The target was a phage protein from Lentisphaerota, possibly just one domain of it.

Target sequence: MTLSALEKWERRLRQALDKVDAALEDKYGAHFRLKPNRPERGSTANAKYDGLFSVDAKFTMGYTSEFGAGYVVEMRTASAQPISGMQREAMLNDAGELLAAALAEAFPDRQLAVNRDGSHYRLTGDLGLDS

Starting minibinder: GLTEEERQRQLYLARSPRRYYQEQLKQGLAAKAAGRPPTDPNGRPSFIPPDERIRDSEAEIKAAEKVIKKLEA

In silico complex, binder last:
């Protein structure tokens, strides 16, 4: 895979993450007040800078896990209210299901895996990065 | 041996996460010292606990630096 093809692949991944963010915002966004100065959902050009959730992915060499090389998918919140452990777990579970669905839609010709690793998710499988 | 295109791709895949995890390590250490969850520059808390972030960030940086050193030699 060329560097240009890798950048296109990562842009498509970003778009899938934005769909996950939108679904989480639909389910939870109205139930929590935003931190002061956090822009309202949809008021910026980039979904990770507004609303309740920010979903992001970063490449990992995979040496610290049994999952191997891939992407770490992390979720952050901008709630003015405390999020309980039970609420946090529900949000993480929803994110994992949404991520799997969004990736299957974005990359229908690839066998990708989404696995929970502690407080984040790992995206692995047929990424095309090792050849 | 590696083509220049392949070398640049592998450098990207190591340099990008190194920069990211260097920042994550800084945030994790600050959060641990303050006794609160790691936050990004906009104050958004992560669901990742400080000790987990520190451990993973240090390992990711070390792994990336080995690859970069080999490719730059």
């Amino acid at each position: 895979m060329t560097l240009s093809a890798l950048e296109k692949w990562e842009r498509r991944l970003r778009q899938a993450l934005d769909k996950v963010d939108a679904a989480l915002e639909d389910k939870y966004g109205a139930h929590f007040r935003l931190k002061p100065n956090r822009p309202e959902r949809g008021s910026t050009a980039n979904a990770k800078y507004d609303g309740l959730f920010s979903v992001d992915a970063k490449f990992t060499m995979g040496y610290t896990s049994e999952f191997g090389a891939g992407y770490v998918v992390e979720m952050r919140t901008a709630s003015a209210q405390p999020i309980s452990g039970m609420q946090r777990e529900a949000m993480l579970n929803d994110a994992g299901e949404l991520l799997a669905a969004a990736l299957a839609e974005a990359f229908p010709d690839r066998q990708l895996a989404v696995n929970r690793d502690g407080s984040h998710y790992r995206l692995t499988g047929d990424l095309g990065l090792d050849s | 041996g590696l083509t220049e295109e392949e070398r640049q791709r592998q450098l990207y895949l190591a340099r990008s996460p190194r920069r990211y995890y260097q920042e994550q390590l800084k945030q994790g250490l600050a959060a641990k010292a303050a006794g609160r969850p790691p936050t990004d520059p906009n104050g958004r808390p992560s669901f990742i606990p400080p000790d987990e972030r520190i451990r993973d960030s240090e390992a990711e940086i070390k792994a990336a630096e080995k690859v970069i050193k080999k490719l730059e030699a």

All structures and binding effects here came from a prediction model, so they are presumably sensible guesses, but none was measured.

The first mutant combined E5D, Y21F and P49K, and predicted binding was unchanged. In the binder's first helix, the shorter D5 lost the contact E5 had made with target T2, while F21 settled against target T60, which the tyrosine had only grazed. Loop position 49 stayed at the fringe of target S119. Hydrogen bonds were gained and lost elsewhere, and the starting design remained the baseline.

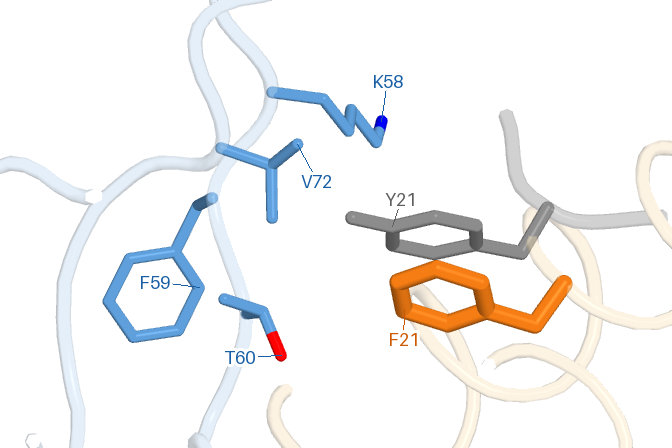
Y21F beside target K58, F59, T60 and V72, with the old side chain gray, the new one orange and target residues blue, as in all the close-ups. Dashes in these pictures mark polar contacts in a single prediction; a bond that most other predictions lack is treated as absent in the text.

R9E, also in the first helix, was predicted to be harmful. The arginine had rested on target M1 and hydrogen bonded to the backbones of M1 and L129. Glutamate is shorter and cannot donate hydrogen bonds to backbone carbonyls, a plausible cause, although the mutant could not be placed reliably on the target.

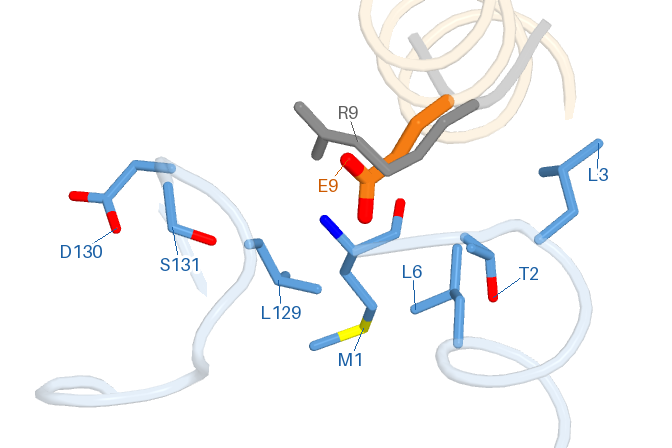
R9E with target M1, L129 and their neighbors.

With F47Q, computed binding went down sharply. This residue in the binder's loop had nestled among target M75, T77, R88, M91 and L92, with its backbone hydrogen bonded to S119. No dependable pose emerged for the mutant, but a polar amide would be a poor partner for that largely greasy patch.

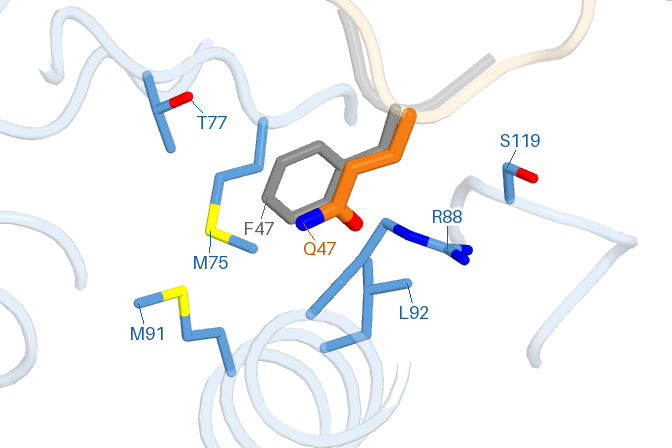
F47Q, laid onto the earlier design's pose, among target M75, T77, R88, M91 and L92.

L13I weakened the modelled interaction. From the first helix, the leucine had lain against target L6 and F59. Isoleucine is just as hydrophobic, but it branches next to the backbone and suits helices less well. Shape may therefore have mattered, though the mutant's placement was too uncertain to check.

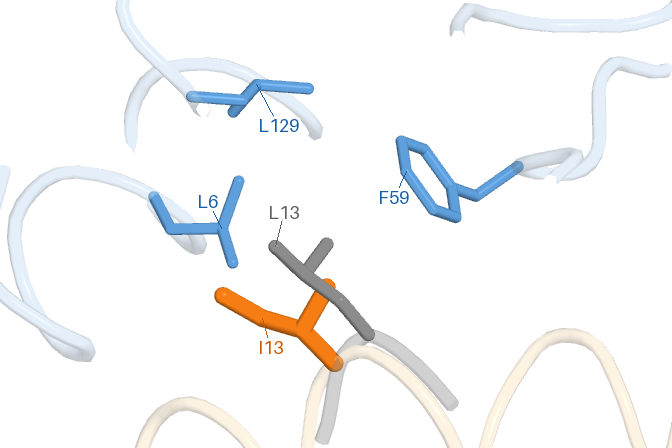
L13I, superimposed on the earlier design's pose, near target L6, F59 and L129.

Predicted binding was reduced by R53V, in the binder's second helix. R53 had formed a salt bridge with target E74 while sitting near the similarly charged target R76. The model could not settle on a pose for the valine mutant. I would infer that the salt bridge was worth more than any relief from repulsion.

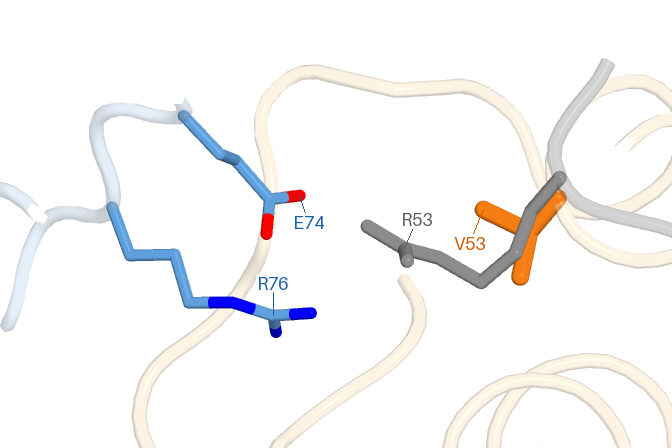
R53V next to target E74 and R76.

F47A was predicted to be very harmful. A methyl group cannot cover the surface that the ring had occupied between target M75, M91 and L92. Again there was no trustworthy pose, but the result suggested that, with the rest of the loop as it stood, this position needed hydrophobic bulk.

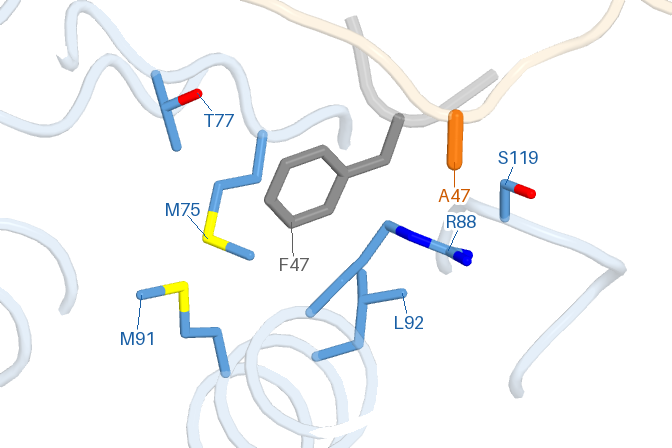
F47A, laid onto the earlier design's pose, facing target M75, T77, R88, M91 and L92.

The modelled interaction got much weaker with E5Y, L13I and F47W together. The original residues had touched target T2, the L6/F59 pair and the patch around M75, respectively, and their replacements could not be positioned with confidence. Tryptophan may have been too large, but L13I had already been unfavorable alone, so the blame could not be assigned.

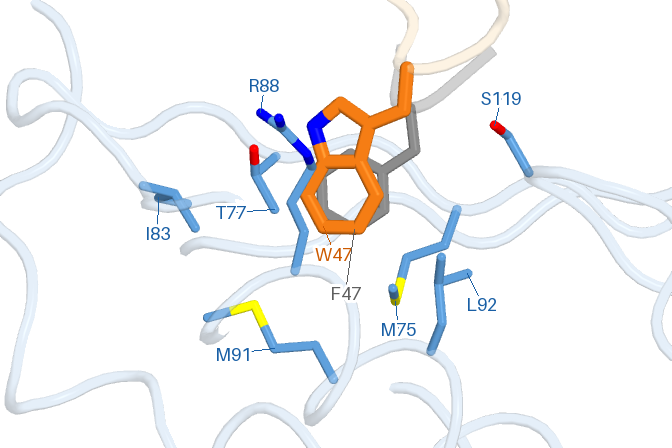
F47W among target M75, T77, I83, R88, M91 and L92.

Changing the loop with R44I, P45V and F47A left computed binding about level. I44 still lay against target R38 and S54, giving up the arginine's hydrogen bonds to S54 and the K48 backbone but also its charge repulsion with R38. V45 kept the backbone hydrogen bond to target T77 and added contact with K35, while A47 touched only R88. Binder D40 also gained a salt bridge to target R76.

Since F47A alone had been so costly, the other substitutions apparently compensated, perhaps by seating the loop better against this positively charged surface. The baseline stayed as it was.

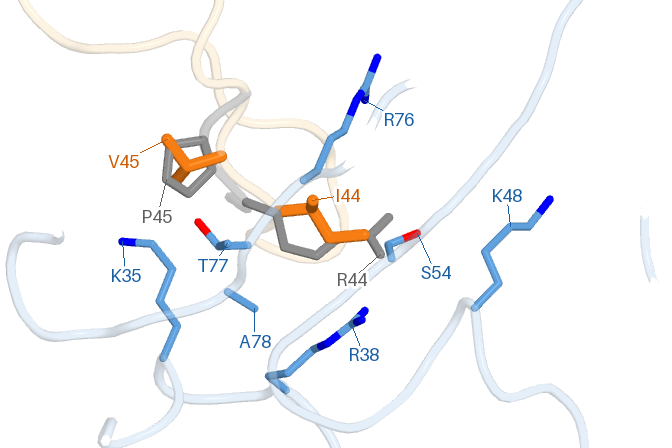
R44I and P45V with target K35, R38, K48, S54, R76 and T77.

P45D improved predicted binding. The proline had contributed a backbone hydrogen bond to target T77, and aspartate preserved it while adding a salt bridge to target K35. Nearby, the backbone of binder G43 bonded to K35 as well, and binder F47 traded its backbone bond to target S119 for one to M75. An acid probably suited this spot because it supplied the lysine with a counter-charge. This mutant became the baseline.

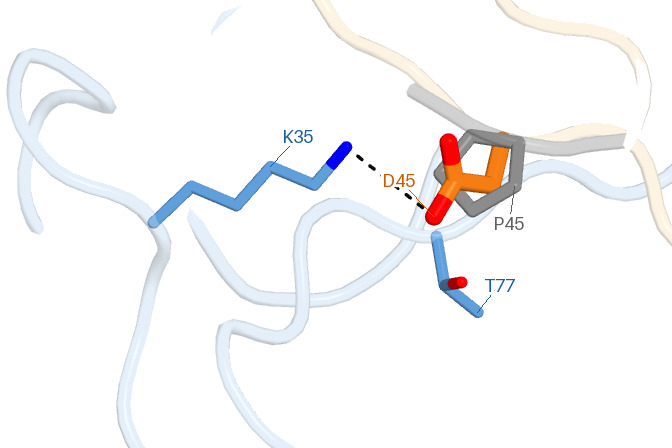
P45D alongside target K35 and T77.

On that background, P17D, F47L and A59K made the modelled interaction much stronger. P17, in the first helix, had no consistent target contact in the baseline. D17 lay against target T60, M61 and Y63 and hydrogen bonded to the backbones of M61 and G62, the kind of site where a carboxylate can accept bonds from exposed NH groups. Binder L13, A14 and Y20 gained contacts along the same stretch.

L47 kept target M75, T77 and L92 but covered less surface than the ring, and position 59, in the second helix, only brushed target T64 before and after. The contacts pointed to D17, although this mutant alone could not prove it. All three substitutions were carried into the new baseline.

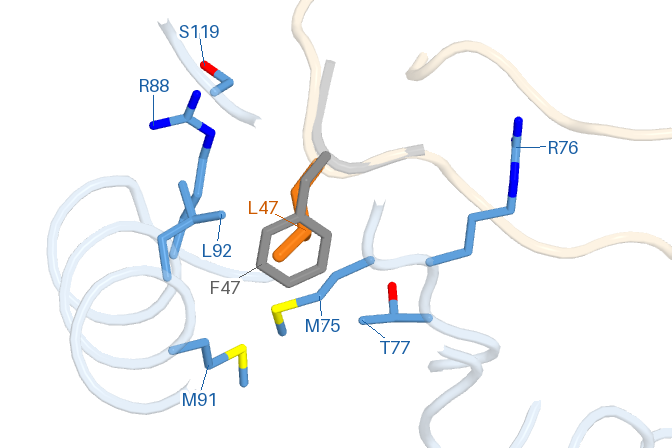
F47L among target M75, R76, T77, R88, M91 and L92.

Computed binding fell steeply with R9H, D17L and Y20L, all in the first helix. R9 was by now marginal to the interface, and H9 made no lasting contact. L17 still touched target M61 and Y63 but could not make the aspartate's hydrogen bonds, and L20 kept target K58 while losing T60. A looser hold on the target's 60–63 segment seemed the likeliest explanation, with the individual shares unresolved.

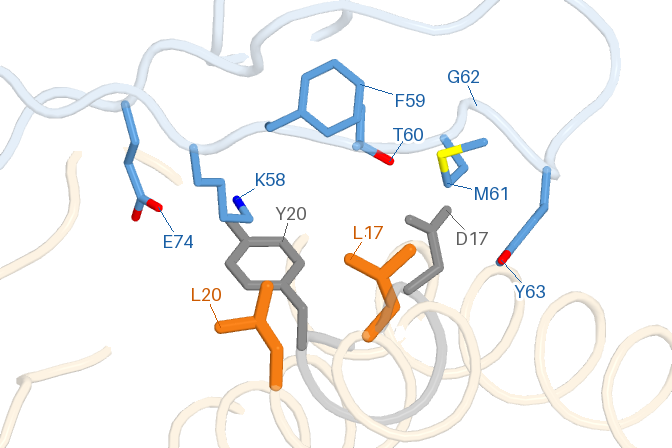
D17L and Y20L against target K58, T60, M61, G62 and Y63.

Restoring the ring with L47F was predicted to be harmless, but no help either. Phenylalanine regained target R76, R88 and M91 as packing partners and kept the same backbone hydrogen bonds. Leucine evidently filled the patch well enough, which implied that the earlier large gain came from P17D, A59K or both. L47 was retained.

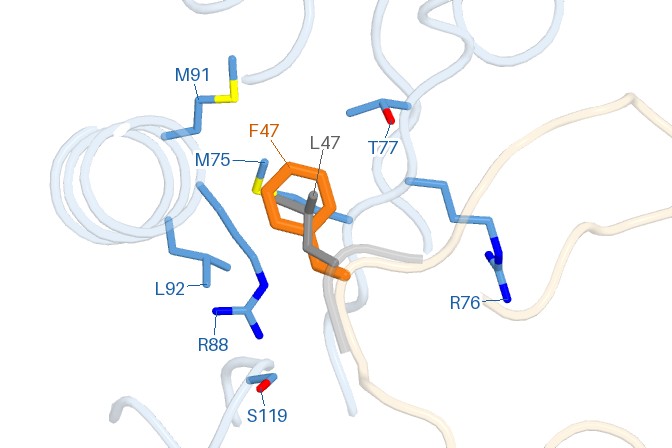
L47F with target M75, R76, T77, R88, M91 and L92.

P49S made no real difference to predicted binding. The loop proline had leaned on target R88, whereas serine found no steady partner. Binder L47 also lost its backbone bond to target M75, and binder I48 drew away from target E74 and H120. The contacts did not explain why these losses cost so little, and the substitution was not kept.

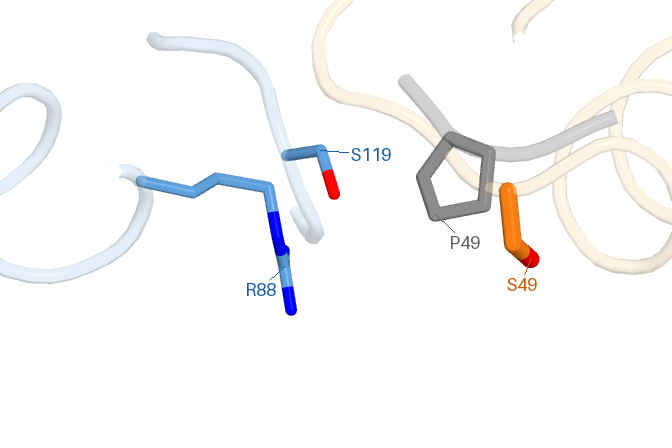
P49S near target R88 and S119.

The modelled interaction was also about the same with N42Q. The extra methylene let this loop residue rest against target Y49, which asparagine had hardly reached. A small added contact at the rim was apparently worth little, so the baseline kept N42.

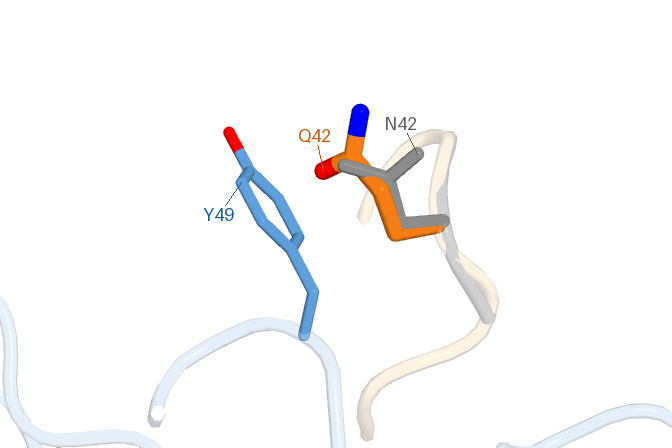
N42Q beside target Y49.

D40E, K59Y and A64L together greatly reduced predicted binding. In the loop, E40 kept the salt bridge to target R76, but the longer side chain brought its charge close to target E74. In the second helix, Y59 pressed against target T64, and L64 touched target Y63 as the alanine had. Meanwhile binder D17 lost Y63 and its hydrogen bond to target G62. Charge repulsion, crowding of the target loop or both could have been responsible.

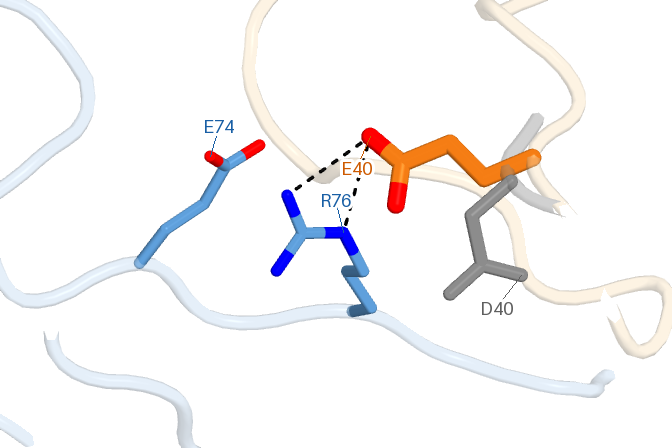
D40E with target E74 and R76.

Computed binding went down with A14M. The small first-helix alanine had sat against target Y63 and hydrogen bonded to it through the backbone. Methionine touched both M61 and Y63, but that bond disappeared, as did binder L13's contact with M61 and binder D17's bond to the M61 backbone. New salt bridges, from D17 to target K58 and from binder E60 to target R122, did not make up for it. The extra bulk probably disturbed a close fit.

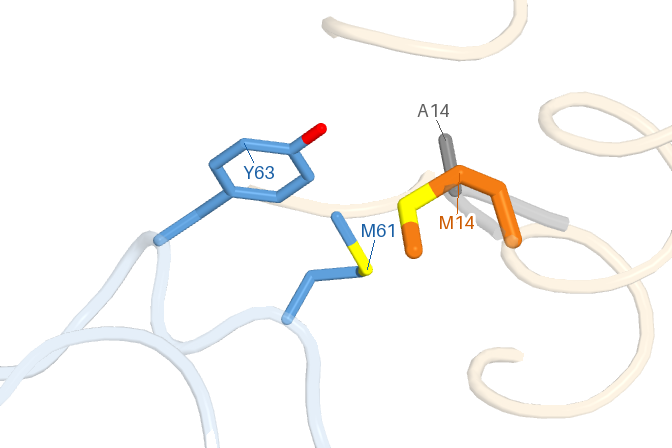
A14M against target M61 and Y63.

D17S was predicted to be harmful. Serine only skimmed target Y63, giving up the aspartate's packing and its hydrogen bonds to the M61 and G62 backbones, and binder Y21 came away from target T60. This single substitution gave direct support to D17's role. A shorter, uncharged hydroxyl apparently could not stand in for the carboxylate.

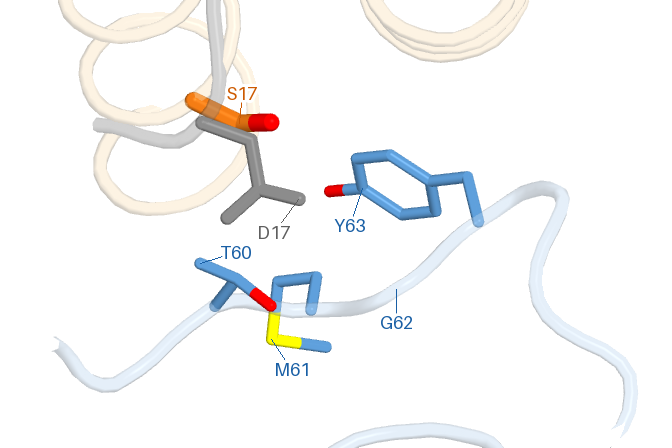
D17S with target T60, M61, G62 and Y63.

With Y21A, P49R and E60Y, the modelled interaction got far weaker. A21 no longer reached target T60, and R49 put a positive charge beside target R88. In the second helix, E60 had hydrogen bonded to target T64 and the Y63 and T64 backbones, whereas Y60 bonded to T60 and the G62 backbone instead. Binder D17 also lost part of its hold on target M61, G62 and Y63. Any of the three substitutions could have contributed.

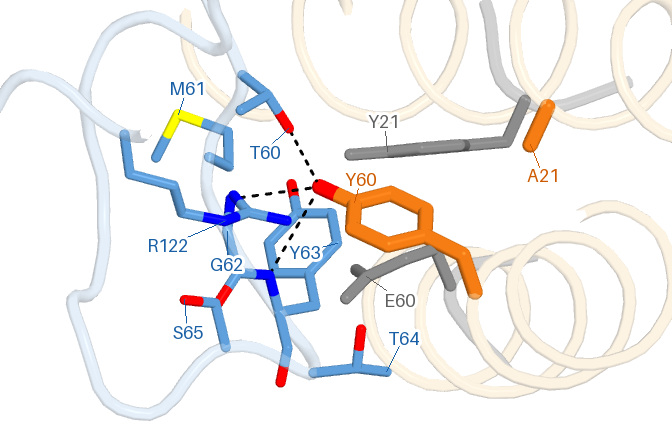
E60Y and Y21A around target T60, M61, G62, Y63 and T64.

The best design overall carried P17D, P45D, F47L and A59K. Its predicted binding was far better than that of the starting design, and its interface was modelled with confidence.

Final sequence: GLTEEERQRQLYLARSDRRYYQEQLKQGLAAKAAGRPPTDPNGRDSLIPPDERIRDSEKEIKAAEKVIKKLEA

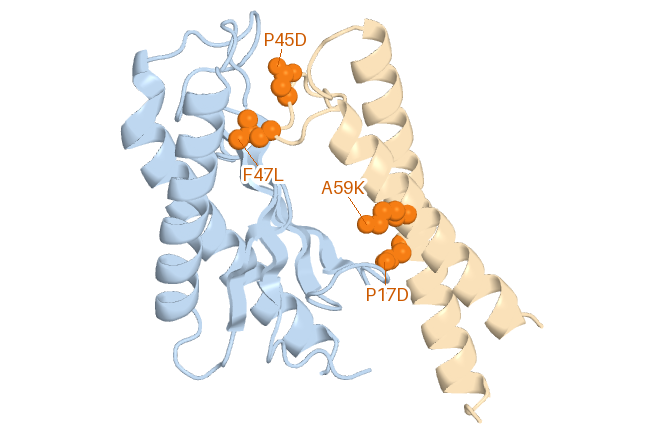
The whole final complex, with the target pale blue, the binder pale orange and side chains that differ from the start as orange spheres.

Taken together, the predictions favored a binder that held two regions of the target. At the target's T60–T64 segment, they favored aspartate at binder position 17 to hydrogen bond with the backbone, and a small alanine at 14 against Y63. Binder L13, Y20, Y21 and E60 surrounded these, though the evidence for the last three came only from combined substitutions, and phenylalanine appeared acceptable at 21.

Along the target's E74–T77 strand, the predictions favored backbone pairing with the binder's loop, supported by complementary charges: binder D45 for target K35, R53 for E74 and, less directly tested, D40 for R76. Position 47 did well with leucine or phenylalanine against target M75 and L92. Serine at 49 and glutamine at 42 made little difference.

The predictions argued against a polar or tiny residue at 47, although alanine was tolerated alongside R44I and P45V. They also disfavored bulk at 14, loss of the carboxylate at 17 and, in the starting design, isoleucine at 13, glutamate at 9 and valine at 53. Mutants that brought like charges near target E74 or R88 fared badly too, though each carried other substitutions. Extra contact alone did not reliably improve computed binding, and several mutants that added bulk near the target's M61–T64 loop lost ground as D17's hydrogen bonds were disturbed.